Side-chain swaps in a nanobody against a Gemella PTS EIIA protein

The starting design is a nanobody modelled against a PTS EIIA type-2 domain-containing protein from Gemella, with CDR3 supplying much of the interface.

Target sequence: MAMKFRVFNNEKKVRLEDIYIDVARYLESNSWIFSKQIFLKDLETREELGCIKVDENFYLPHLVNNNIKENIVVRVDDFEDDVLFILIKENDKEAENKARNIVRNLLIENKRNIILKSNKKKFEEISKYV

Starting nanobody: QVQLQESGGGLVQPGGSLRLSCAASGLTGKIFAMSWYRQAPGKERELVATTSDDDGNAQYADSVKGRFTISRDNAKNTVSLQMNSLKPEDTAVYYCNLVSEEDGFFRFYWGQGTQVTVSS

Numbering is sequential along each chain, and residues belong to the nanobody unless assigned to the target. Phe32 in CDR1 and Glu101 in CDR3 meet the target helix bearing Arg100, Val103 and Arg104. The stretch from Phe105 to Trp110 runs past target Leu49, Val54 and His62, while Leu47 and Gln59 rest on target Ile108. All structures and outcomes come from comparing computed predictions, and none is measured.

Trial 1 makes the CDR3 swap Phe108Asp, and the modelled interaction gets much weaker. Phenylalanine lies against target Val54 and Leu60, whereas aspartate finds no lasting partner. The nanobody shifts, and Trp110 loses its hydrogen bond to the backbone of target Val54. A small, charged group probably suits this hydrophobic patch poorly.

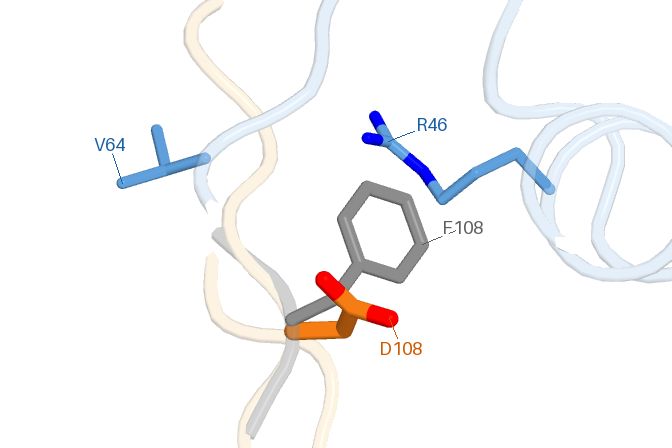
Phe108Asp near target Arg46 and Val64 (blue), with the old binder laid onto the new pose, the old side chain gray and the new one orange. The close-ups each come from a single predicted structure, whose polar contacts are dashed; the text counts only contacts that most of the models share.

Trial 2 pairs Gly104Leu with Phe105Tyr in CDR3 and is predicted to stabilize the complex. Glycine only grazes target His62 and Val64, but leucine settles against target Val64, Glu96 and Arg100. Tyrosine keeps the contact with target Arg46 and loses that with Leu49. The surface leucine buries may explain the gain, though neither swap is tested alone. Both enter the working design, the best so far and the base for further swaps.

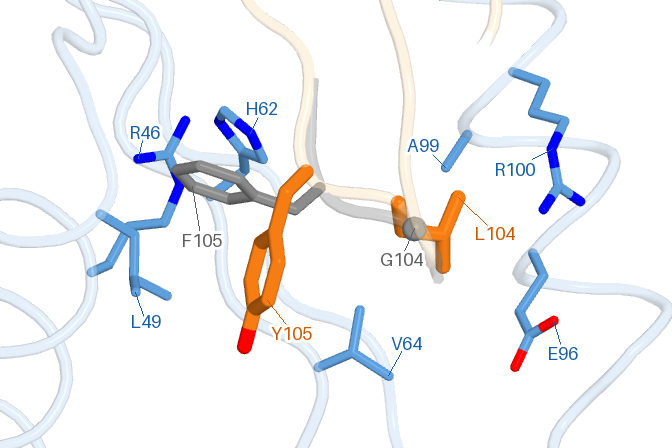
Gly104Leu and Phe105Tyr among target Arg46, Leu49, Val64, Glu96 and Arg100.

In trial 3, Phe32Trp and Tyr105Ser weaken the modelled interaction. Tryptophan still covers target Arg100, Val103 and Arg104, and serine still reaches target Arg46. Elsewhere, Glu101 stops packing against target Arg100, and Arg107 gains target Gly50. These modest differences do not clearly explain the loss.

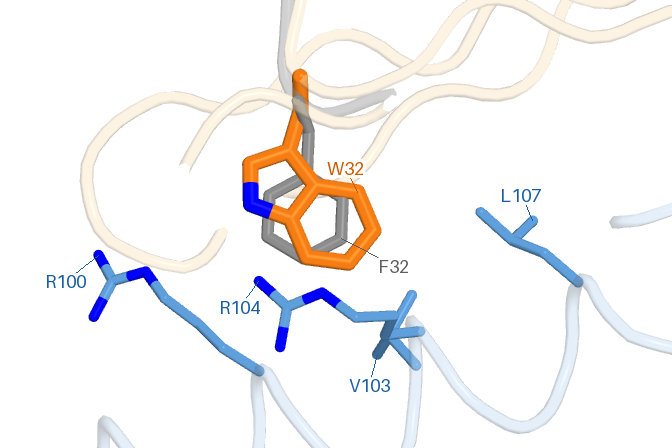
Phe32Trp beside target Arg100, Val103, Arg104 and Leu107.

Trial 4, Asp54Gln in CDR2, leaves the modelled interaction about the same. Aspartate has no stable contact here, while glutamine lies against target Arg104 and hydrogen-bonds to it. An added hydrogen bond need not help, perhaps because it replaces bonds to water. The swap is not kept.

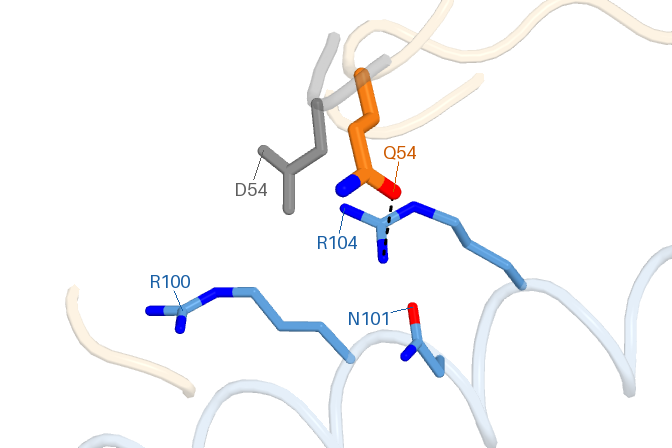
Asp54Gln with target Arg100, Asn101 and Arg104.

Phe32Ser, in trial 5, is predicted to destabilize the complex greatly. The ring spans target Arg100, Val103 and Arg104, and serine holds none of them. This single swap suggests that covering the valine and the arginines' hydrocarbon stems is an important part of the interface.

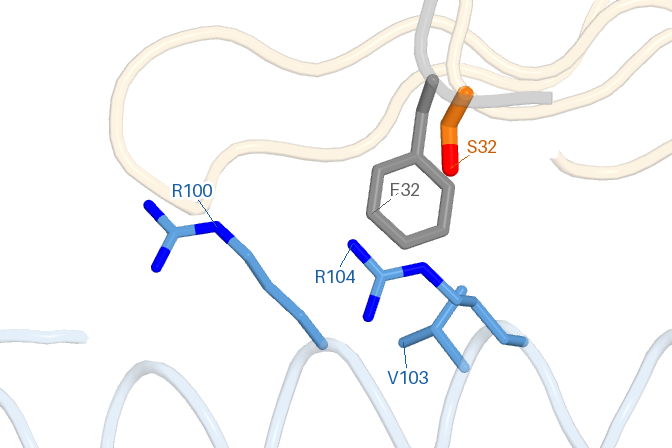
Phe32Ser facing target Arg100, Val103 and Arg104.

Trial 6 introduces Ser52Phe in CDR2, and the modelled interaction gets stronger. Serine scarcely reaches target Arg104, whereas phenylalanine lies across target Arg104, Leu107 and Ile108. Phe32 and Leu47 also gain contact with target Leu107, so the ring appears to complete a hydrophobic cluster at the end of the helix. Phe52 joins the working design.

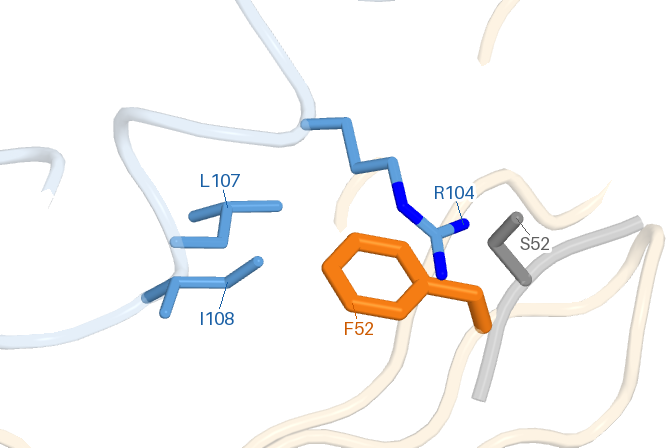
Ser52Phe beside target Arg104, Leu107 and Ile108.

With Tyr105Val and Phe106Met in trial 7, predicted stability is essentially unchanged. Valine stays against target Arg46 and Leu49 but lacks the hydrogen bonds tyrosine now makes to the target backbone at Leu49 and Gly50. Methionine loses target Arg100 while retaining His62 and Val103. Its main chain still bonds to target Arg46 and His62, which may explain the tolerance. Neither swap is retained.

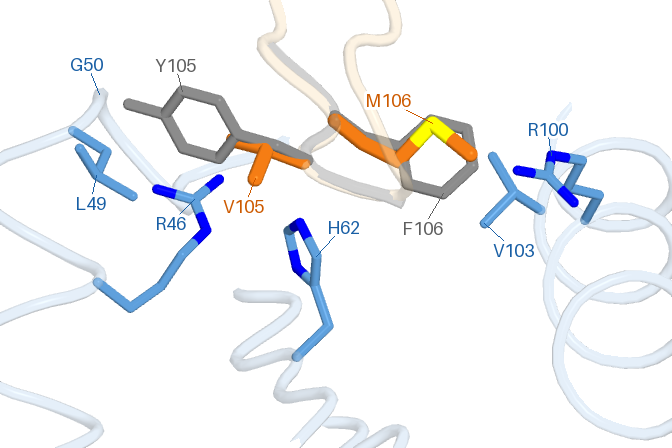
Tyr105Val and Phe106Met with target Arg46, Leu49, His62 and Val103.

Trial 8 combines Phe52Tyr and Gln59Asp in CDR2, giving a weaker modelled interaction. Position 59 touches target Ile108 either way. Tyrosine keeps target Arg104 and Ile108 but loses Leu107, and the nanobody's Phe32 and Leu47 lose that leucine too. The hydroxyl may disturb the cluster, although the new charge could also contribute.

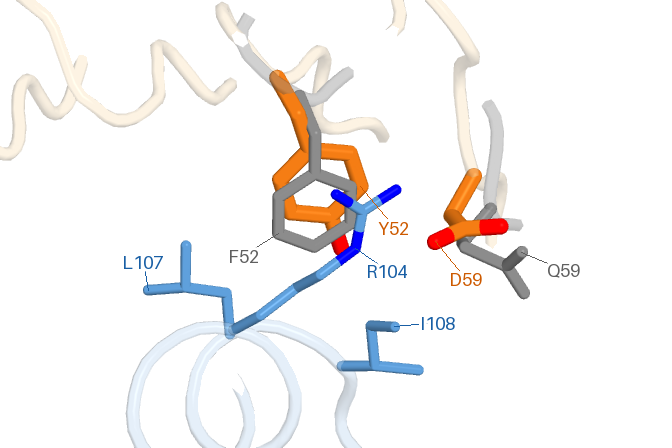
Phe52Tyr and Gln59Asp near target Arg104, Leu107 and Ile108.

Glu101Lys and Tyr105Arg, in trial 9, are predicted to destabilize the complex. Lysine replaces a salt bridge to target Arg100 with a close approach of like charges. Arginine gives up tyrosine's packing and hydrogen bonds, only brushing target Arg46, Leu49 and His62. Both swaps bring positive charge toward target arginines, so repulsion is a plausible cause.

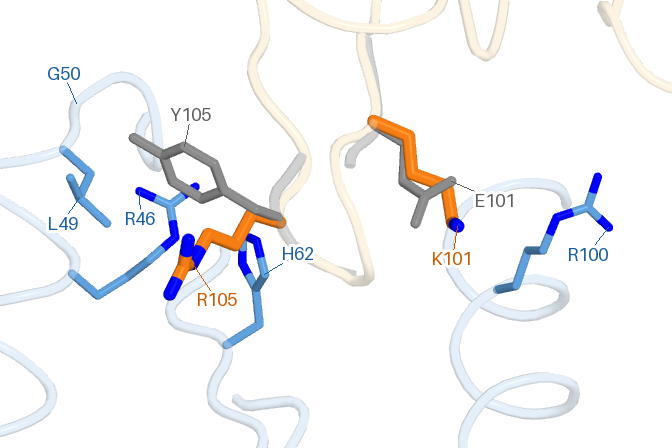
Glu101Lys and Tyr105Arg with target Arg46, Leu49, His62 and Arg100.

In trial 10, Phe52Tyr comes with Phe106Trp, and the modelled interaction weakens. Tyrosine holds only target Arg104, letting go of Leu107 and Ile108. Tryptophan adds target Ala99 but loses the main-chain hydrogen bond to target Arg46. Either loss could be responsible.

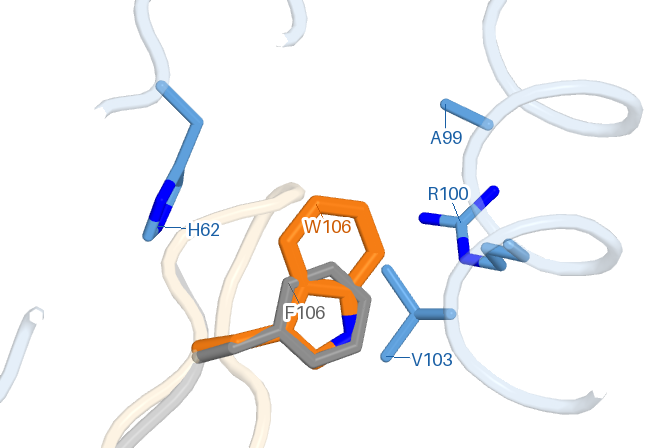
Phe106Trp among target His62, Ala99, Arg100 and Val103.

Trial 11 tests Asn57Gly in CDR2 with Phe108Leu, and predicted stability falls. Glycine removes only a glancing contact with target Arg104. Leucine retains target Val54 but misses Leu60, suggesting that this patch needs reach as well as hydrophobicity, though a more flexible CDR2 might also matter.

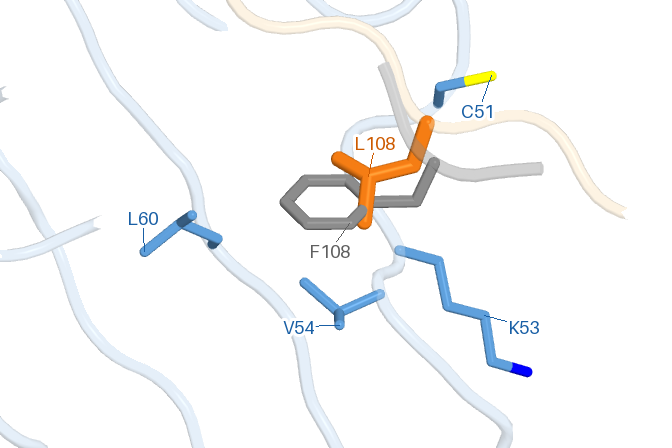
Phe108Leu beside target Cys51, Lys53, Val54 and Leu60.

Ser100Thr in CDR3, the swap in trial 12, makes no appreciable difference to the modelled interaction. Neither side chain steadily touches the target, and the working design keeps serine.

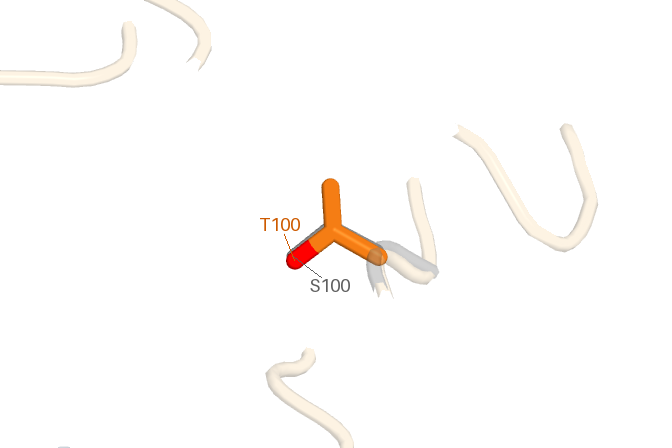
Ser100Thr, with no target residue close enough to draw.

Trial 13 makes Asp54Met, and predicted stability holds about level. In the current working design, aspartate forms a salt bridge with target Arg104, while methionine makes no persistent contact. That bridge therefore seems to contribute little. Asp54 stays.

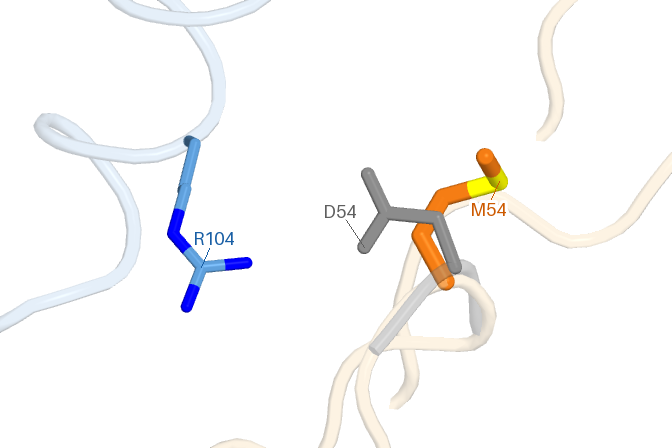
Asp54Met near target Arg104.

Phe32Trp and Phe52Gly make the modelled interaction far weaker in trial 14. Tryptophan keeps the same partners, but glycine abandons target Arg104, Leu107 and Ile108. Leu47 loses contact with target Leu107, and Thr50 loses a hydrogen bond to that residue's backbone, although Tyr37 gains one. An emptied hydrophobic cluster is a likely explanation, but tryptophan may share the cost.

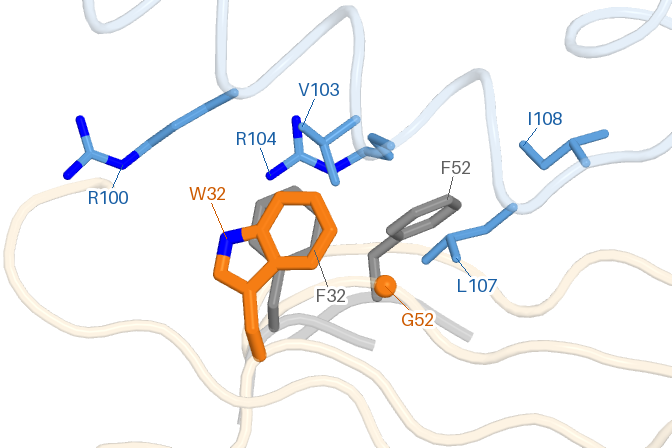
Phe32Trp and Phe52Gly with target Arg100, Val103, Arg104, Leu107 and Ile108.

Trial 15, Phe52Ile, is predicted to destabilize the complex. Isoleucine reaches the same target residues as phenylalanine, yet Leu47 loses target Leu107 and Ile108. A new salt bridge from Asp53 to target Arg104 does not make up the difference. The flat ring may support neighbouring packing better than a branched chain does.

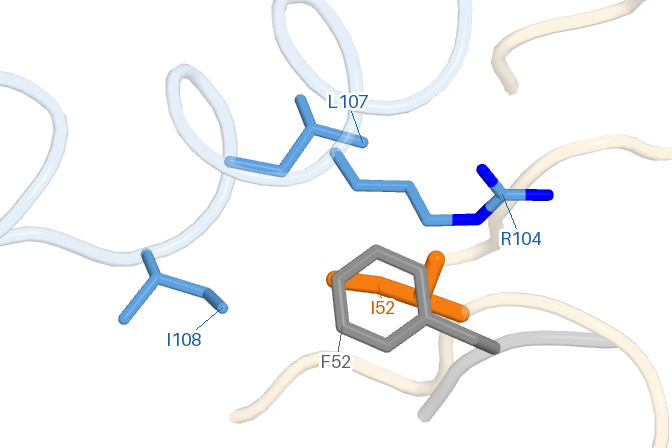
Phe52Ile beside target Arg104, Leu107 and Ile108.

With Phe32Met and Phe106Ile in trial 16, the modelled interaction gets weaker. Methionine keeps target Val103 but loses Arg100, Arg104 and Leu107. Isoleucine preserves the main-chain hydrogen bonds but also loses target Arg100. Together, these aliphatic chains seem to cover the helix less well than the rings.

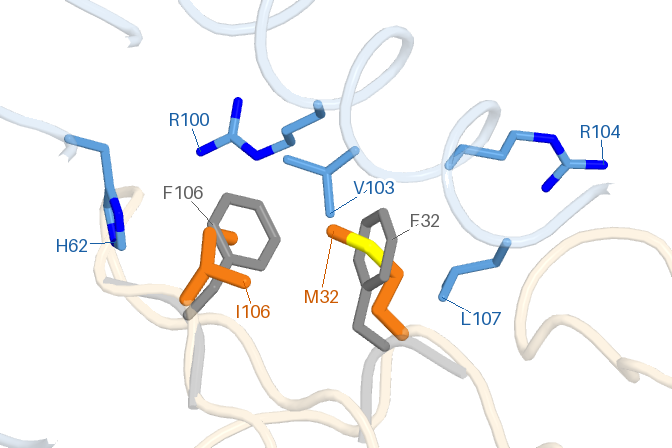
Phe32Met and Phe106Ile with target His62, Arg100, Val103, Arg104 and Leu107.

Trial 17 joins Ala33Val in CDR1 to Glu101Arg, and predicted stability drops sharply. Valine turns a faint touch on target Leu107 into packing, while Leu47 loses target Leu107 and Ile108. Arginine trades the salt bridge with target Arg100 for a like-charge contact. Repulsion would agree with trial 9, but crowding by valine cannot be excluded.

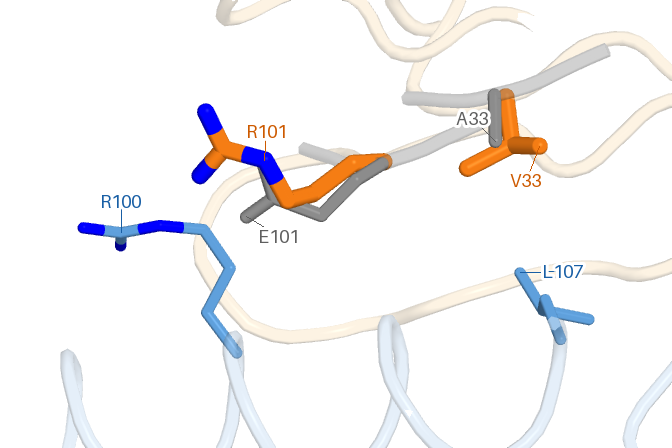
Ala33Val and Glu101Arg near target Arg100 and Leu107.

In trial 18, Asn57Ser and Arg107Val strengthen the modelled interaction. Serine hydrogen-bonds to target Arg104, which asparagine hardly reaches. In CDR3, valine rests on target Gly50, replacing arginine's hydrogen bond to the backbone of target Leu49. The gain could reflect the new contacts or less positive charge near an arginine-rich surface. Both swaps are kept.

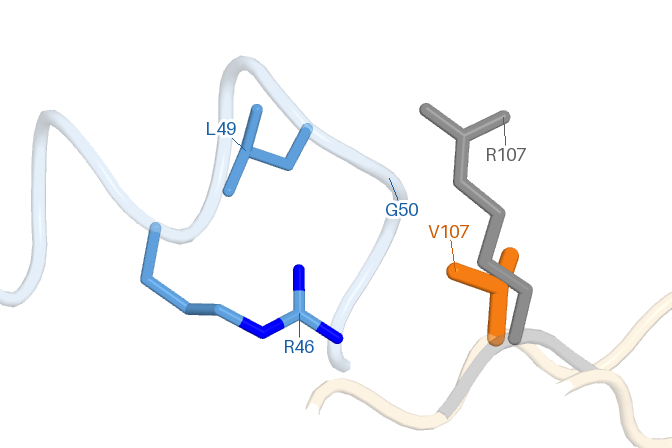
Arg107Val beside target Arg46, Leu49 and Gly50.

The best design overall carries Ser52Phe, Asn57Ser, Gly104Leu, Phe105Tyr and Arg107Val. Its modelled interaction is far stronger than that of the starting design, and its interface is predicted with confidence.

Final nanobody: QVQLQESGGGLVQPGGSLRLSCAASGLTGKIFAMSWYRQAPGKERELVATTFDDDGSAQYADSVKGRFTISRDNAKNTVSLQMNSLKPEDTAVYYCNLVSEEDLYFVFYWGQGTQVTVSS

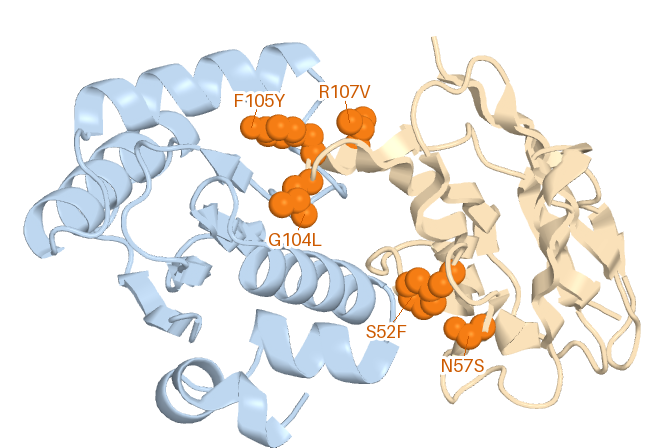
The whole final complex, with the target pale blue, the binder pale orange and side chains that differ from the start as orange spheres.

The predictions favor phenylalanine at three binder positions: 32 over target Arg100, Val103 and Arg104; 52 against target Leu107 and Ile108; and 108 on target Val54 and Leu60. Position 106 adds hydrophobic packing and main-chain bonds to target Arg46 and His62, and it tolerates methionine alongside Val105. On the evidence of paired swaps, the predictions also favor Leu104 with Tyr105, Ser57 with Val107, and an acidic residue at 101 facing target Arg100. Binder positions 54 and 100 are indifferent to the swaps tried. The changes to avoid, by these predictions, are smaller or more polar replacements for the three rings and added positive charge opposite the target's arginines.